# Redesigning a minibinder for translation initiation factor IF-1

The target is translation initiation factor IF-1 from Mycoplasmopsis synoviae.

Target sequence: MAKDAIKLRAKVLEAYSMDDYLVELENKQQIKAKISGKMRVNRIRILPGDLVDVELSSYDLTKGRITYRHK

Starting binder: DPPFPDSITGTFKLNYTFDGVTRSIEFTVTLPKEVKPKDPKRAIRSVKREIRKALKEKGDPGGKLDPKSIEQLSGKFSTKQNTLVLIAIHELN

Predicted structure:
């Protein structure tokens, strides 16, 4: 059931809004990613250059959800 | 597995480390042009098979792959296809 969640490392390139970001995957591909509800509730701020974990849906591999920010 | 309908073939170079030594492999994979939700596991499995085959031919099965070193030598894979390649690399590590 949870095996549809695909987790990758990414670097944040731009912030489009409080919730929407452009991230760069390890292979230099760029995808859009949204901050997760959990991170929003915890008021995690994401800035360009930050290293993040991004979960992808098997239904749309070009859109991700940011689930963790590495320091 | 049945062949992918309407597919594209790409060749990649990828660095790995085995016994503290960094080397590279080249592998060729064929993926569907359109990545459908029902097929991501098959596509990922196909990439993993080709990487394992290339490592075995080098004599380094289980070498630790370096995703940041990936370089496409031929073919023009879409973002979705390249993402599947990246996922396969992470699953092998």
């Amino acid at each position: 059931m949870a095996k549809d969640a695909i987790k990758l490392r990414a670097k944040v390139l731009e912030a489009y809004s409080m919730d929407d970001y452009l991230v760069e995957l390890e292979n230099k591909q760029q995808i859009k990613a949204k901050i997760s509800g959990k991170m929003r509730v915890n008021r995690i701020r994401i800035l360009p250059g930050d290293l993040v974990d991004v979960e992808l849906s098997s239904y749309d591999l070009t859109k991700g959800r940011i689930t963790y920010r590495h320091k | 597995d049945p062949p992918f309908p309407d597919s594209i073939t790409g060749t990649f170079k990828l660095n790995y480390t085995f016994d503290g030594v960094t080397r590279s492999i080249e592998f060729t994979v064929t993926l569907p042009k359109e990545v459908k939700p029902k097929d991501p596991k098959r596509a990922i499995r196909s990439v993993k098979r080709e990487i394992r085959k290339a490592l075995k031919e080098k004599g380094d099965p289980g070498g630790k792959l370096d995703p940041k070193s990936i370089e496409q030598l031929s073919g023009k894979f879409s973002t979705k296809q390249n993402t599947l390649v990246l996922i396969a690399i992470h699953e092998l590590n």

Every structure and binding outcome here comes from a prediction, not a measurement.

## Lys41→Gln

What happens when Lys41, in the binder's first helix, becomes glutamine? The design ranks far lower, so the starting binder remains the current lead. Lys41 has no stable contact with the target, and the variant cannot be placed with confidence, so contacts do not explain the loss.

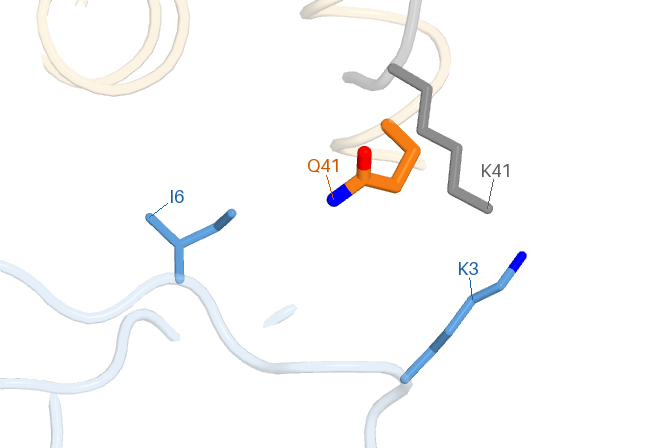
Lys41→Gln, with the old side chain in gray, the new one in orange, and target Lys3 and Ile6 in blue. Here and below, any dashes link polar atoms that lie close in one sampled model; some don't hold up in repeat predictions, and the text doesn't count them.

## Lys80→Phe

How does an aromatic ring fare at position 80, in the binder's second helix? It is predicted to be harmful and is dropped. Lysine rests against target Thr62, whereas phenylalanine meets target Leu61. Despite new contacts elsewhere, hydrogen bonds from binder Thr79 to target Gln29 and from binder Asn82 to target Asn27 disappear, suggesting that the ring unsettles the helix's fit.

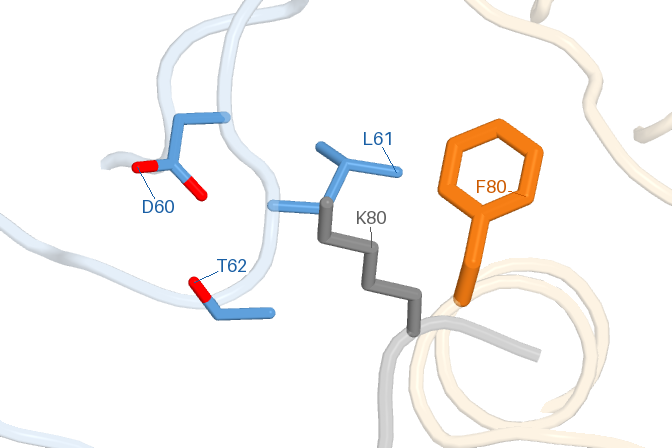
Lys80→Phe beside target Asp60, Leu61 and Thr62.

## Gln72→Ser

Does shortening Gln72, in the binder's third strand, matter? The ranking hardly moves, and the current lead stands. Neither glutamine nor serine keeps a contact with the target.

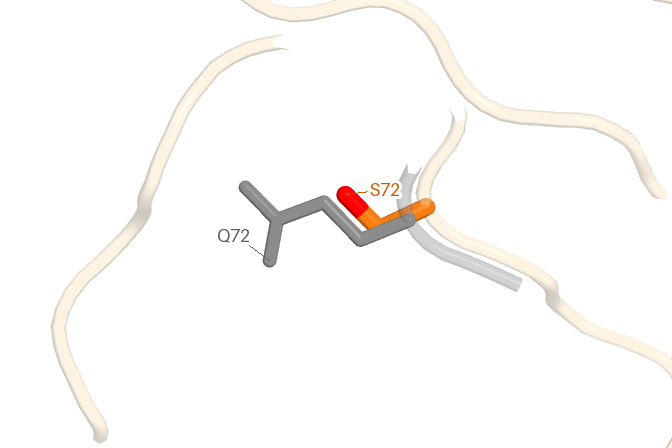
Gln72→Ser, with no target residue near enough to show.

## Thr83→Ile

What if Thr83, in the binder's second helix, becomes isoleucine? The result is a large predicted gain, and this design becomes the current lead. Threonine only grazes target Leu8, Leu25, Asn27, Leu56 and Leu61, while isoleucine settles against target Leu25, Leu61 and Thr62. Replacing a hydroxyl with more hydrocarbon probably fills this leucine-rich patch better and avoids burying a polar group.

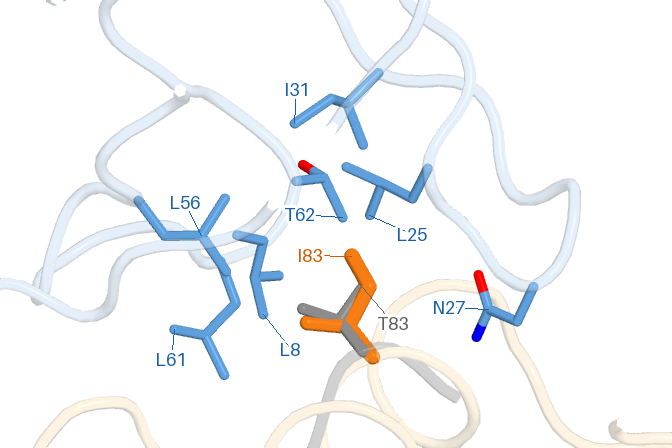
Thr83→Ile among target residues including Leu8, Leu25, Leu56, Leu61 and Thr62.

## Lys80→Ala and Asn82→Gln

What comes of shortening Lys80 and lengthening Asn82 on the same binder helix? The pair is predicted to be harmless, but offers no advantage and is not kept. Alanine largely gives up lysine's contact with target Thr62. Glutamine retains the backbone hydrogen bond to target Asn27 and adds a hydrogen bond to target Gln29. The effects could be small or could cancel.

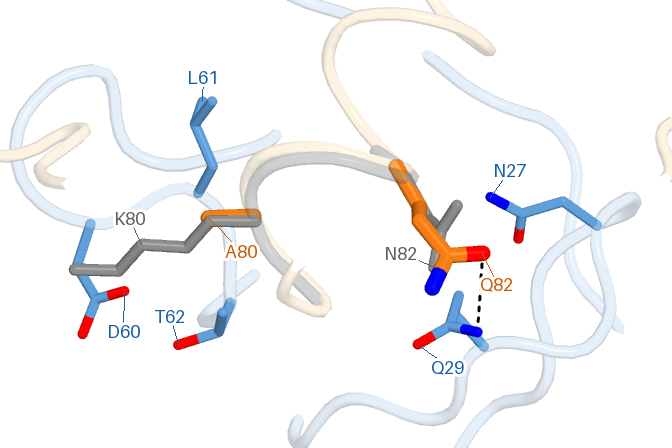
Lys80→Ala and Asn82→Gln with target Asn27, Gln29, Leu61 and Thr62.

## Glu91→Gln

How does the binder respond to losing the charge of Glu91, further along that helix? It ranks about the same, so glutamate stays. Neither residue steadily engages the target, which may be why the charge matters little.

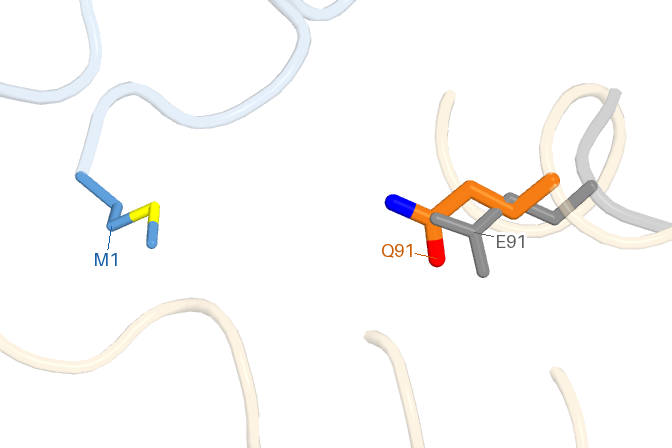
Glu91→Gln with target Met1.

## Thr79→Tyr and Lys80→Gln

What do tyrosine at 79 and glutamine at 80 do for the second helix? They bring a large predicted loss and are discarded. Threonine hydrogen-bonds to target Gln29 and touches target Thr62. Tyrosine still meets both, with a backbone hydrogen bond to Gln29, and also reaches target Ile31 and the backbone of target Gln30. However, binder position 80 loses target Thr62, and binder Asn82 loses target Gln29. The ring may be too bulky, but this step cannot separate the two changes.

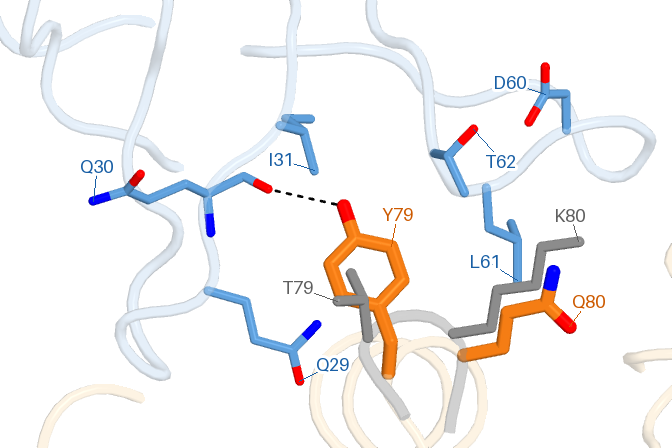
Thr79→Tyr and Lys80→Gln with target Gln29, Gln30, Ile31, Leu61 and Thr62.

## Pro37→His

Does histidine in place of Pro37, in the binder's first helix, make a difference? The prediction is essentially unchanged, and proline stays. Both rings lie against target Tyr59, so either seems able to supply that contact.

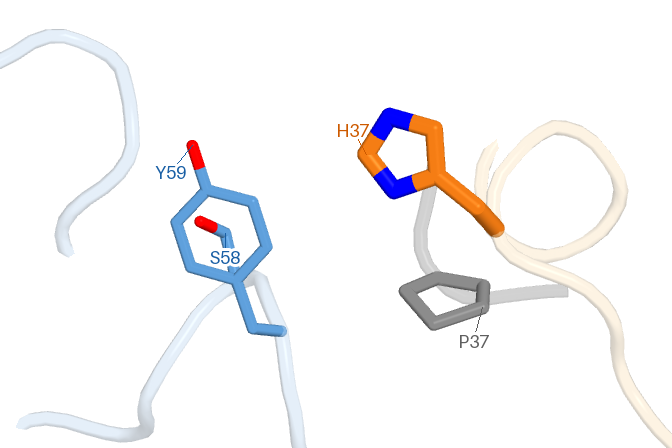
Pro37→His beside target Ser58 and Tyr59.

## Lys68→Trp

What about tryptophan at position 68, in a binder loop? It ranks level with the current lead and is not adopted. Lysine touches target Glu26; tryptophan keeps that contact, adds a hydrogen bond to it, and spreads onto target Arg9 and Leu51. A wider footprint alone evidently does not ensure a predicted gain.

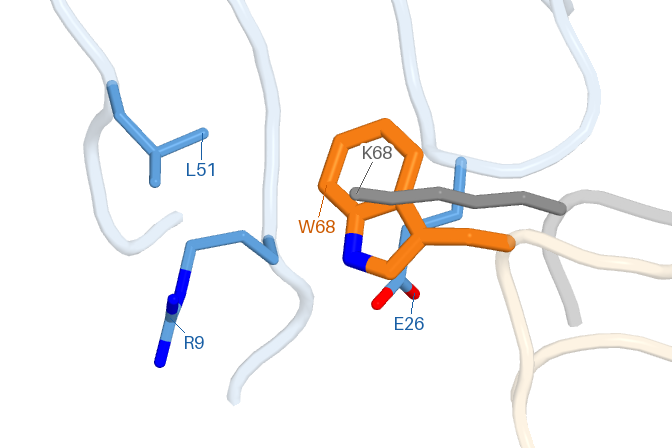
Lys68→Trp with target Arg9, Glu26 and Leu51.

## Thr79→His and Glu91→Phe

How does the second helix take histidine at 79 together with phenylalanine at 91? The design ranks lower, and neither change is kept. Histidine preserves threonine's contacts with target Gln29 and Thr62 and adds a hydrogen bond to the backbone of target Gln30. Binder position 91 has no lasting contact before or after. Suspicion therefore falls on the ring at 79, though it is not tested alone.

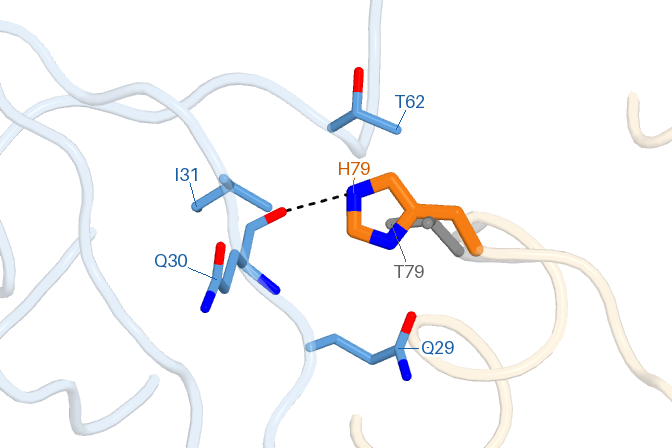
Thr79→His with target Gln29, Gln30, Ile31 and Thr62.

## Pro40→Phe

What follows when Pro40, in the binder's first helix, becomes phenylalanine? The change is predicted to be advantageous and joins the current lead. Proline has no stable partner on the target, but phenylalanine reaches target Leu61, which binder Ile83 also touches. The ring plausibly extends the nonpolar cover over that leucine.

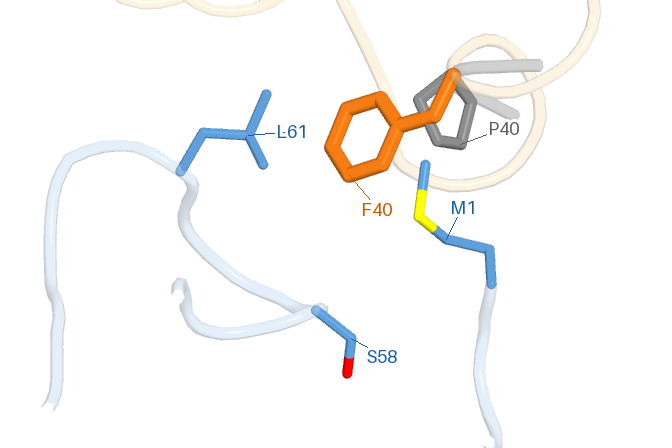
Pro40→Phe with target Met1, Ser58 and Leu61.

## Lys68→Ser and Lys80→Ala

What if the binder's loop Lys68 and helix Lys80 both give way to small residues? There is a slight predicted gain, and both changes are carried forward. Serine only brushes target Glu26, and alanine only skims target Leu61 and Thr62, where the lysines had fuller contact with Glu26 and Thr62. These reduced contacts do not explain the gain, and neither change can claim it alone.

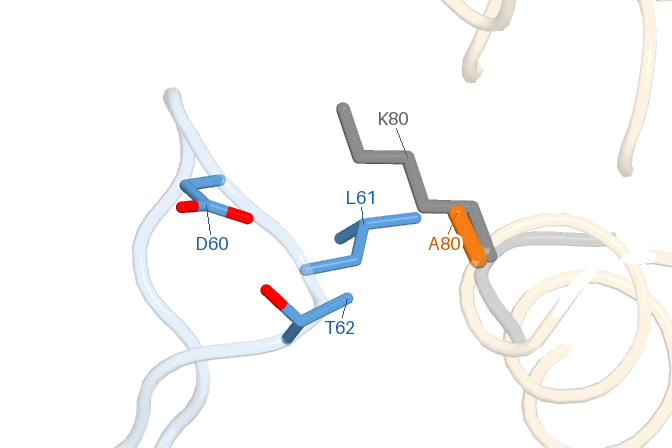
Lys80→Ala beside target Asp60, Leu61 and Thr62.

## Ser74→Lys

Does a positive charge at position 74, in the binder's third strand, alter anything? It is predicted to be tolerated without benefit, so serine stays. Neither side chain holds a contact with the target, as at position 72 on the same strand.

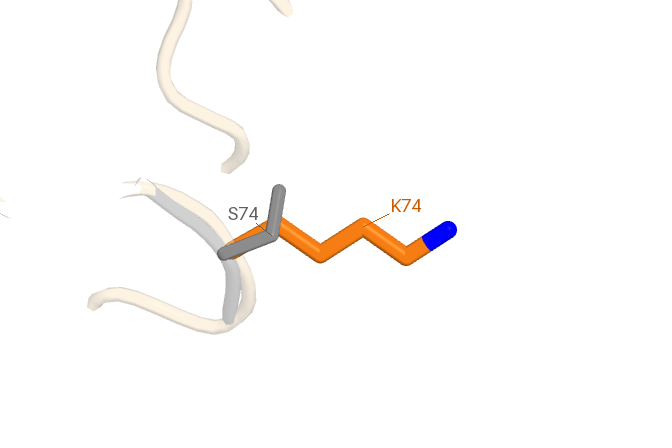
Ser74→Lys, with no target residue close enough to draw.

## Thr79→Ser and Ile87→Trp

How does the second helix fare with a smaller residue at 79 and a larger one at 87? The pair is predicted to be severely damaging, and the current lead stands. Serine has a backbone hydrogen bond to target Gln29 but loses threonine's contact with target Thr62. Tryptophan, like isoleucine, lies against target Ile6. Binder Asn82 also loses target Asn27 and Gln29, and binder Pro37 loses target Tyr59, suggesting a shifted fit that either change could cause.

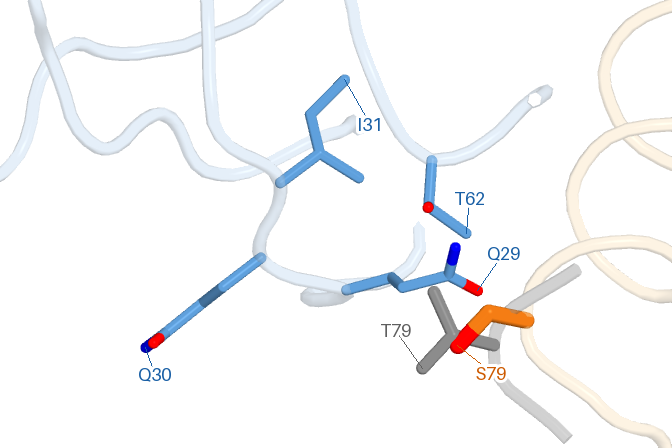
Thr79→Ser with target Gln29, Gln30, Ile31 and Thr62.

## Asn82→Gln

What does glutamine at binder position 82 do by itself, with Ala80 already in the helix? The ranking stays about level, and asparagine is retained. Both residues touch target Gln29 and make the backbone hydrogen bond to target Asn27. Glutamine's extra hydrogen bond to target Gln29 may merely replace one with water.

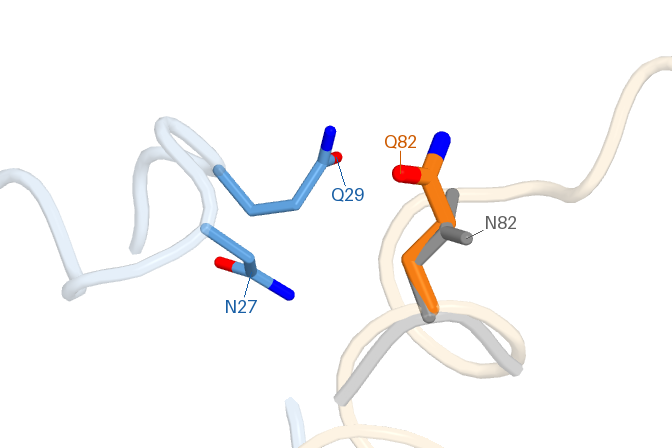
Asn82→Gln beside target Asn27 and Gln29.

## What this target wants from a binder

The best design carries Pro40→Phe, Lys68→Ser, Lys80→Ala and Thr83→Ile. It ranks far higher than the start, and its interface is predicted with confidence.

Final binder: DPPFPDSITGTFKLNYTFDGVTRSIEFTVTLPKEVKPKDFKRAIRSVKREIRKALKEKGDPGGKLDPSSIEQLSGKFSTAQNILVLIAIHELN

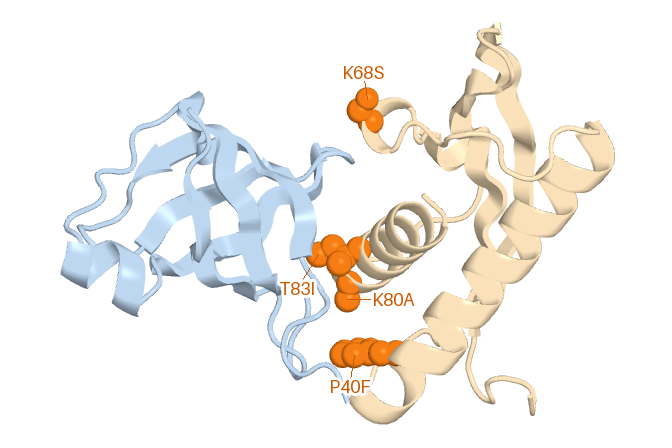
The final complex, with the target in pale blue, the binder in pale orange, and side chains that differ from the start as orange spheres.

The predictions favor nonpolar side chains against the target's leucines. The clearest case is binder Ile83 on target Leu25 and Leu61, followed by binder Phe40 on that same Leu61. Binder Leu84, Leu86 and Ile87 extend this surface, together covering target Ile6, Leu8, Leu25 and Leu61, while proline or histidine at binder position 37 meets target Tyr59.

Polar contacts accompany this patch: binder Thr79 hydrogen-bonds to target Gln29, binder Asn82 has a backbone hydrogen bond to target Asn27, and binder His90 hydrogen-bonds to target Glu26. Glutamine serves equally at 82, and small residues suffice at 68 and 80.

The predictions argue against phenylalanine at binder position 80 and glutamine at 41. They also favor keeping binder Thr79 and Ile87, although those are only ever replaced alongside another change. Extra hydrogen bonds bring no clear predicted reward here, whereas closer nonpolar contact around target Leu25 and Leu61 does.